# Side-chain swaps in a minibinder for an amidohydrolase family protein

The target is an amidohydrolase family protein from Gammaproteobacteria, possibly a single domain of it.

Target sequence: YGWRIRNEDVAAFCQSQGPRFIGFAGVDPNKGMTAVRELDHAIRNLGLRGLNLQCFEHKMAINDRRMYPLYAKCIELDIPVNIH

Starting binder: QLYFAAGMDLPLPDRYREFWERMSEEELEGAIAWSEFLDEKLREEVAARAASGELSEEELERFRRQAREELRELREVRRVVRRVLRRKRRRRRQ

A model of the two together, with the target as the first chain:
């Protein structure tokens, strides 16, 4: 459908429900370094614990060069990537 | 552990009762809470887009139709999950 839940919304939900719920960030890989900064903020400031990528939604293969800055950031942050 | 992600639709398979029956009561309660949270956020988004004045009448009506369908699906998921949860609670009392 035509709208998407935001990283801040996931963070708020997880905080309201307690530590058993783990939030994963979503970003648009087409946004380049803006996506990388959004991921960093989501992990460091919002308390999210991983990256969720929906490659079909972004019409990208998992080996697309636009993904690599995000993968590098995940390595830096030591977080898992969930590829949907 | 349960995880929730930005940009994720409701957990698949939301229409498969057997999937929900394997989940714990806590996981089922979480799914209900998540569905209620999505319902609230979608209603807020509809109101915000209507108030913005940025959409044509046709675009706004299309968005409202899509939102109504999504809200219906969220209600159906909650209905199914609540039924599974009630059945699990009855069996636990025996």
């Amino acid at each position: 459908y035509g709208w998407r839940i935001r990283n801040e919304d996931v963070a708020a939900f997880c905080q309201s429900q307690g530590p058993r719920f783990i939030g994963f960030a979503g970003v648009d890989p087409n946004k380049g370094m803006t996506a990388v900064r959004e991921l960093d903020h989501a992990i460091r400031n919002l308390g999210l614990r991983g990256l969720n990528l929906q490659c079909f939604e972004h019409k990208m293969a998992i080996n697309d060069r636009r993904m690599y800055p995000l993968y590098a950031k995940c390595i830096e942050l030591d977080i898992p990537v969930n590829i949907h | 552990q349960l995880y929730f992600a930005a940009g994720m639709d409701l957990p698949l398979p939301d229409r498969y009762r057997e999937f929900w029956e394997r989940m714990s009561e806590e996981e089922l309660e979480g799914a209900i809470a998540w569905s209620e949270f999505l319902d609230e956020k979608l209603r807020e988004e509809v109101a915000a887009r209507a108030a913005s004045g940025e959409l044509s009448e046709e675009e706004l009506e299309r968005f409202r139709r899509q939102a109504r369908e999504e809200l219906r699906e969220l209600r159906e998921v909650r209905r199914v999950v609540r039924r599974v949860l009630r059945r699990k609670r009855r069996r636990r009392r025996q």

Every structure and binding effect described here is computed, and none is measured.

## 1. p.Trp34Tyr

What happens when a tryptophan in the binder's second helix becomes a smaller aromatic residue?

Prediction: The swap is tolerated, with no gain. The model cannot reliably place either this variant or the starting design on the target, so there are no contacts to compare. The starting design remains the parent, the best design so far and the one that receives the next swap.

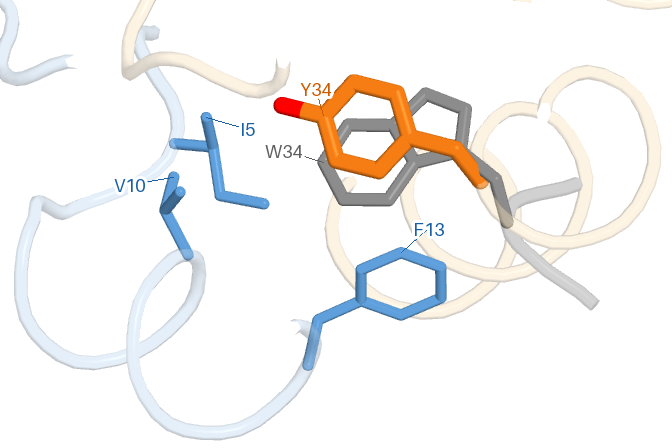
The p.Trp34Tyr site, with the old side chain gray, the new one orange, and target Ile5, Val10 and Phe13 blue. These views use one predicted model apiece and draw its polar contacts as dashes; the text counts only contacts that most of the models share.

## 2. p.Gly7Pro

Does it help to stiffen a binder loop with proline?

Prediction: The effect is negative, and Gly7 stays. Neither design docks convincingly, so contacts offer no explanation. Glycine can adopt backbone angles that proline cannot, and this loop may need that freedom.

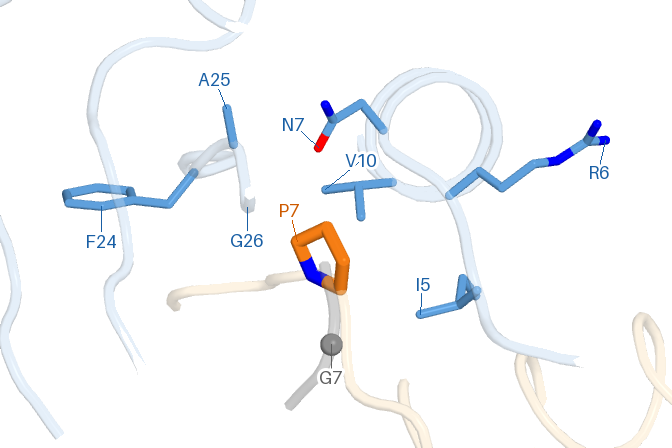
The p.Gly7Pro site near target Val10, Phe24, Ala25 and Gly26.

## 3. p.Gln1Trp

What does a large aromatic ring do at the binder's N-terminus?

Prediction: Binding is essentially unchanged in the model. Tryptophan offers more nonpolar surface than glutamine, but the binder still finds no definite position on the target. The swap is dropped.

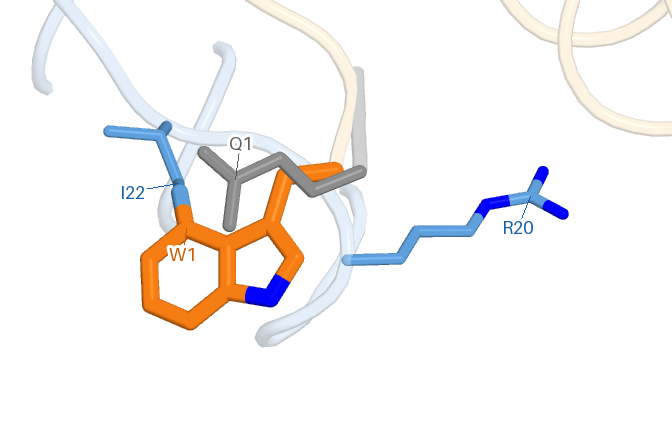
The p.Gln1Trp site beside target Arg20 and Ile22.

## 4. p.Arg49Ala

How does the second helix respond when a long, charged side chain is cut back to a methyl group?

Prediction: The variant is less likely to bind, by the model. Although alanine generally suits helices, the parent keeps Arg49. With both placements uncertain, the decline cannot be traced to a lost contact.

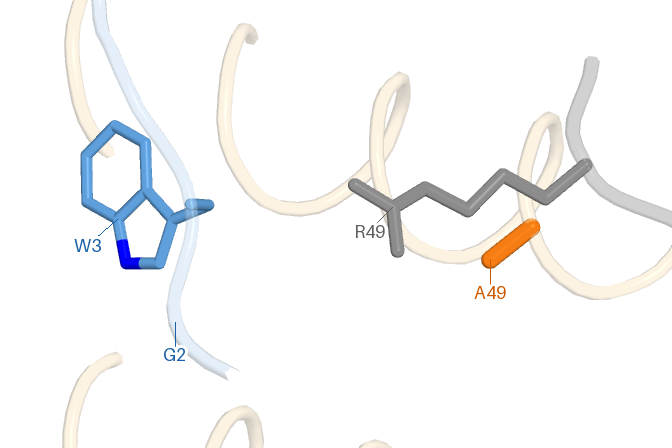
The p.Arg49Ala site near target Gly2 and Trp3.

## 5. p.Tyr3Ile

Would a branched aliphatic residue serve the binder's N-terminal loop differently from an aromatic one?

Prediction: The two designs come out about level. Isoleucine gives up the ring and hydroxyl while remaining hydrophobic, and the docking stays unresolved. The parent is retained.

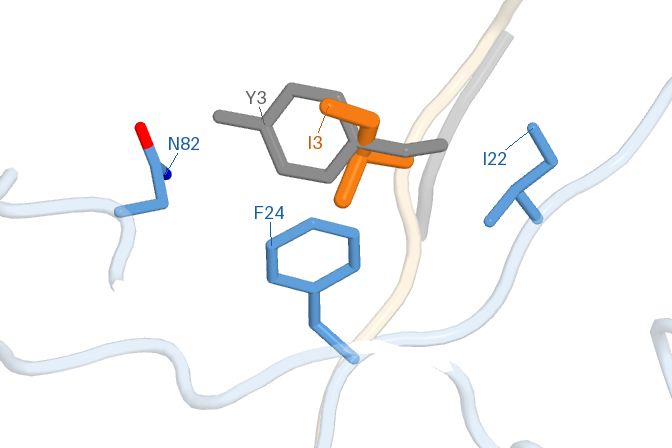
The p.Tyr3Ile site with target Ile22, Phe24 and Asn82.

## 6. p.Met8Leu

What follows from trading a flexible methionine for leucine in a binder loop?

Prediction: The effect is neutral. These nonpolar side chains are similar in size, and neither gives a trustworthy arrangement of the complex. Met8 stays.

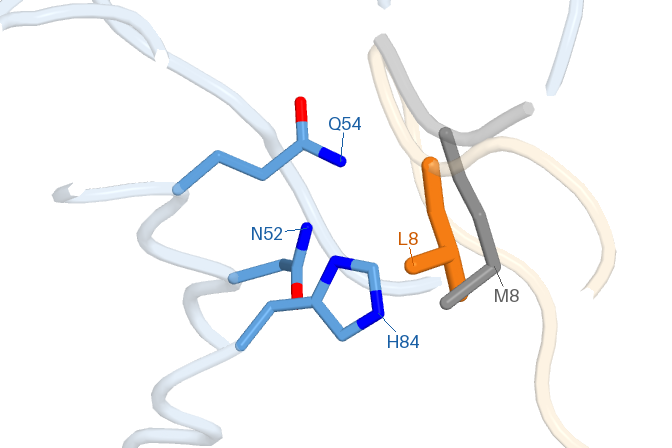
The p.Met8Leu site with target Asn52, Gln54 and His84.

## 7. p.Ala5Val

Valine is common in β-strands, so how does it fare in the binder's first strand?

Prediction: The swap is damaging and is discarded. A general preference for strands evidently does not decide this case. Branching close to the backbone might be awkward here, but there is no dependable docked structure to confirm it.

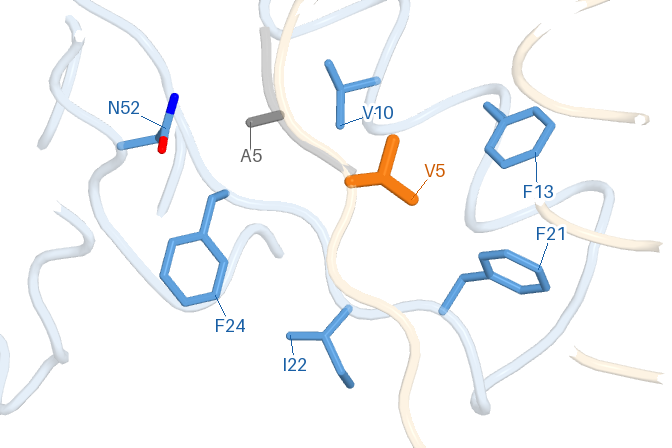
The p.Ala5Val site among target Phe21, Ile22 and Phe24.

## 8. p.Glu26Asp

Does shortening an acidic side chain in the second helix matter?

Prediction: Modelled binding stays about the same. The parent has no reliable placement, whereas the variant's Asp26 forms a salt bridge with target Arg20. The charges are complementary, yet the pairing brings no overall advantage, and the swap is not kept.

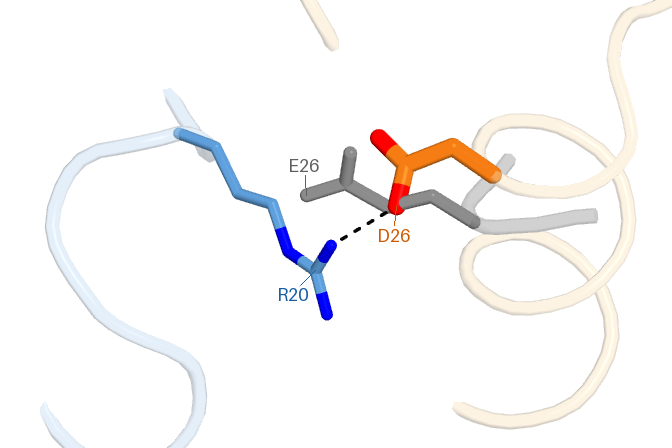
The p.Glu26Asp site beside target Arg20.

## 9. p.Ala33Thr

What does the second helix make of threonine in place of alanine?

Prediction: The swap is tolerated but is not carried forward. Threonine adds a methyl and a hydroxyl, and the binder's position on the target remains as uncertain as before.

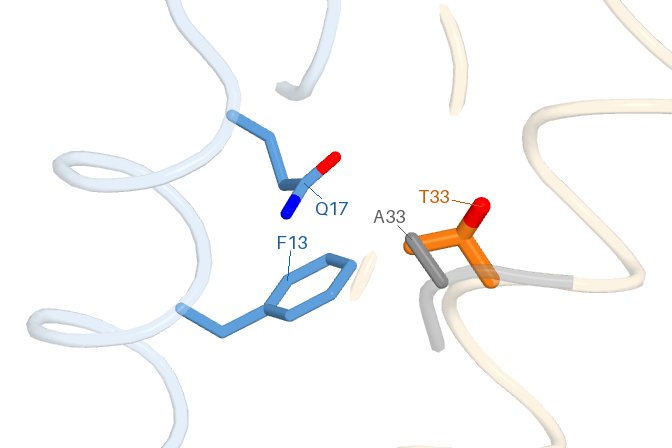
The p.Ala33Thr site near target Phe13 and Gln17.

## 10. p.Tyr3Pro

What if the binder's Tyr3 becomes proline?

Prediction: The variant comes out ahead and becomes the parent. Where Tyr3 had no assignable partner, Pro3 rests against Ile22 in a target strand. Its compact, nonpolar ring suits that aliphatic neighbor. Because isoleucine at this position changed little, simply removing tyrosine seems insufficient. Proline may also restrain the backbone in a useful shape just before the binder's strand.

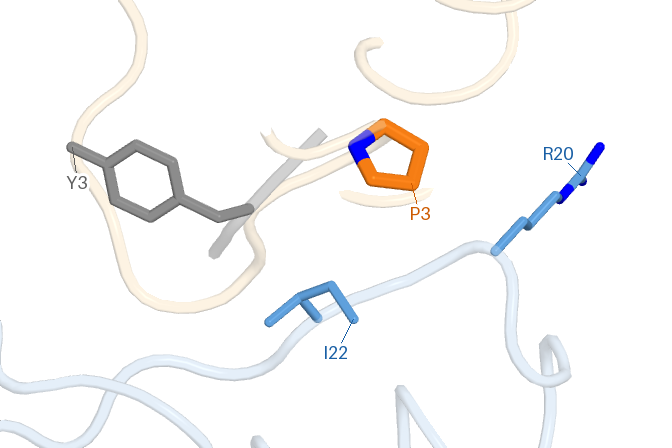
The p.Tyr3Pro site with the two designs superimposed, showing target Arg20 and Ile22.

## 11. p.Ala33Thr

With Pro3 in place, how does threonine fare at binder position 33?

Prediction: Binding is greatly improved in the model, and this variant is the new parent. Ala33 only grazes target Phe13 and Gln17, while Thr33 nestles against Phe13 and Phe21. Elsewhere, binder Pro3 gains contact with target Phe21, and binder Glu45 forms a salt bridge with target Arg6.

Threonine's extra bulk plausibly fills space beside the aromatic rings that alanine leaves open. The same swap was neutral with Tyr3, which suggests that it pays off only once the binder is suitably seated.

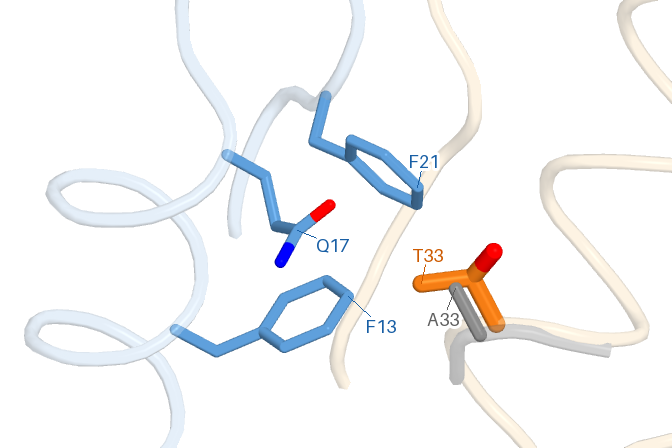
The p.Ala33Thr site with target Phe13, Gln17 and Phe21.

## 12. p.Ala5Pro

What does proline do within the binder's first strand?

Prediction: The swap is tolerated, without benefit, so Ala5 stays. Alanine and proline both lie against target Phe24, each offering a small nonpolar surface to its ring. The salt bridge from binder Glu45 to target Arg6 disappears, hinting that it contributes little.

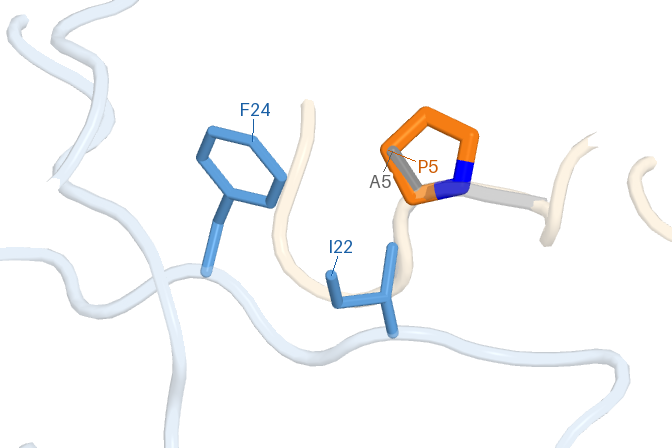
The p.Ala5Pro site with target Ile22 and Phe24.

## 13. p.Phe37Glu

What happens when an aromatic residue in the second helix becomes acidic?

Prediction: The effect is strongly negative, and the swap is rejected. The parent's Phe37 presses against target Ile5, Asp9 and Phe13, but with Glu37 the model can no longer place the binder reliably. The likely cause is twofold: the hydrophobic patch loses its covering ring, and a negative charge arrives near the target's acidic Asp9.

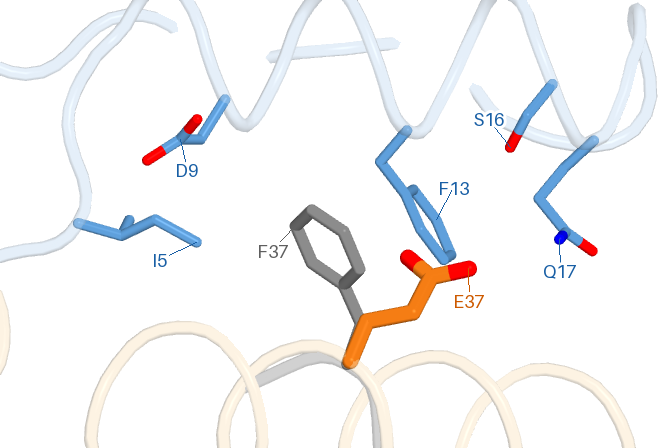
The p.Phe37Glu site with the two designs superimposed, showing target Ile5, Asp9 and Phe13.

## 14. p.Val84Leu

Does exchanging valine for leucine in the binder's third helix make a difference?

Prediction: The swap is advantageous and passes into the parent. Neither residue touches the target consistently, and the salt bridge between binder Glu45 and target Arg6 is lost, so the contacts do not explain the gain. Leucine favors helices more than valine does and may steady the binder's own fold.

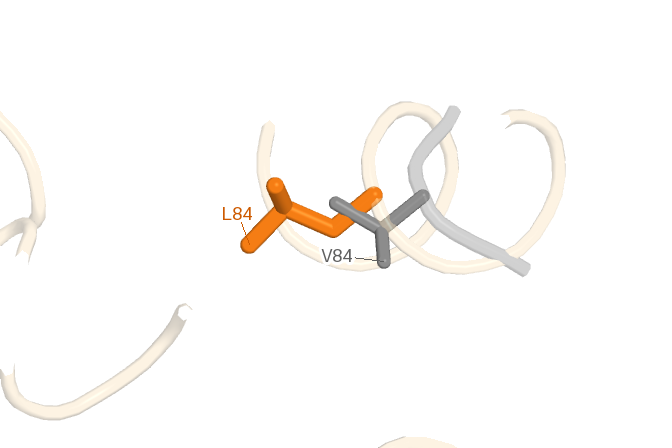
The p.Val84Leu site, with no target residue close enough to be drawn.

## 15. p.Ala5Pro

Does the parent carrying Leu84 respond differently to proline at position 5?

Prediction: Once again, modelled binding is about unchanged, and Ala5 is retained. Pro5 preserves alanine's contact with target Phe24. This time binder Met8 loses its contacts with target Phe24, Asn52 and Asn82, apparently at little net cost.

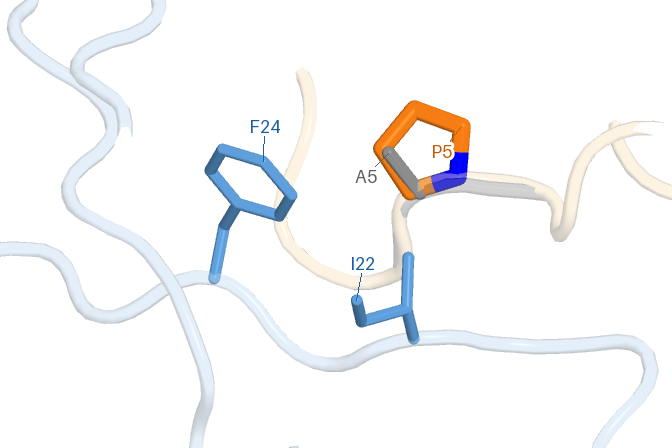
The p.Ala5Pro site beside target Ile22 and Phe24.

## 16. p.Gln1Asp

What does an acidic residue do at the binder's N-terminus?

Prediction: The variant finishes level with the parent and is set aside. Neither Gln1 nor Asp1 holds a lasting contact with the target, which fits the earlier indifference to tryptophan here. A hydrogen bond appears between binder Thr33 and target Arg20, without an overall gain.

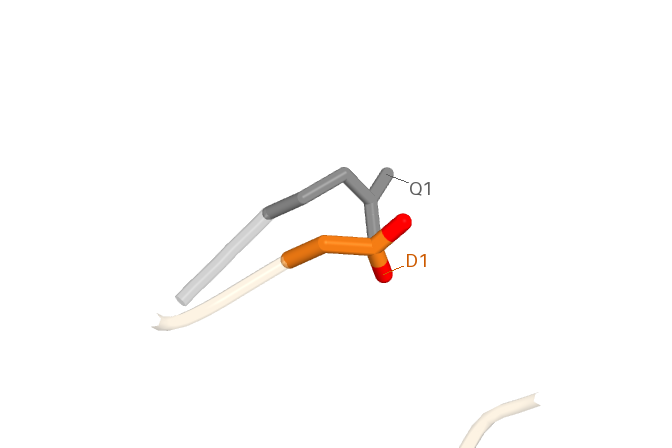
The p.Gln1Asp site, with no target residue within drawing range.

## 17. p.Leu42Gly

What happens when a leucine in the second helix loses its side chain altogether?

Prediction: Binding is reduced in the model, so Leu42 stays. Leucine sits against the ring of target Trp3, which glycine scarcely reaches. Binder Lys41 gains a salt bridge with target Asp9 and binder Glu70 meets Trp3, while binder Met8 loses target Phe24, Asn52 and Asn82.

Since the same Met8 contacts vanished harmlessly in variant 15, the likelier causes are lost hydrophobic cover over Trp3 and glycine's tendency to loosen helices.

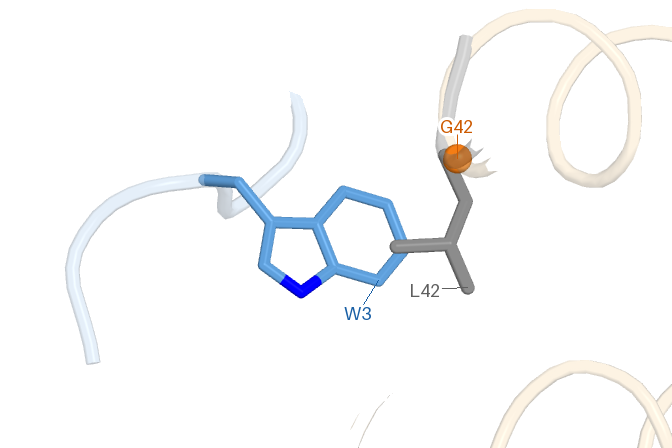
The p.Leu42Gly site beside target Trp3.

## The resulting design

The best design is variant 14, p.Tyr3Pro + p.Ala33Thr + p.Val84Leu. It comes out far ahead of the start in the prediction, and its interface is modelled with confidence.

Final sequence: QLPFAAGMDLPLPDRYREFWERMSEEELEGAITWSEFLDEKLREEVAARAASGELSEEELERFRRQAREELRELREVRRVVRRLLRRKRRRRRQ

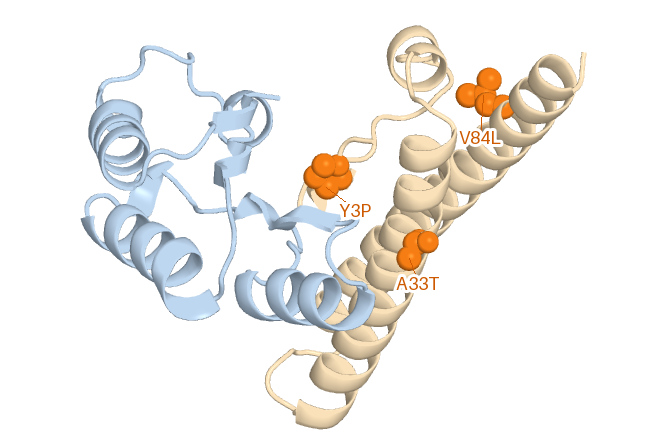
The whole final complex, with the target pale blue, the binder pale orange and the side chains that differ from the start as orange spheres.

## What does this target want from a binder?

The predictions favor a short strand paired with the target's own. Binder Phe4 makes backbone hydrogen bonds with target Arg20 and Ile22, and binder Ala6 with Ile22 and Phe24. Proline is preferred at position 3, against target Arg20, Phe21 and Ile22. Position 5 accepts alanine or proline beside target Phe24. In the following loop, the backbone of binder Gly7 hydrogen-bonds to target Asn52, binder Met8 lies against Phe24, Asn52 and Asn82, and binder Asp9 hydrogen-bonds to Gln54.

They also favor a helix that covers the target's hydrophobic surface. With Pro3 present, binder position 33 benefits from threonine's modest bulk against target Phe13 and Phe21. Binder Trp34, Phe37 and Leu38 supply large nonpolar side chains around target Ile5, with the aromatic rings also reaching Phe13. Binder Leu42 covers target Trp3, joined by binder Lys41, Glu45 and Phe63. Away from the interface, leucine is preferred to valine at binder position 84.

The model argues most strongly against glutamate at binder position 37, and also against glycine at 42. Proline at 7, valine at 5 and alanine at 49 are disfavored too, though they were tried only before the binder had a reliable placement. Salt bridges come and go without tracking the outcome, so the predictions favor attending first to backbone shape and close nonpolar fit.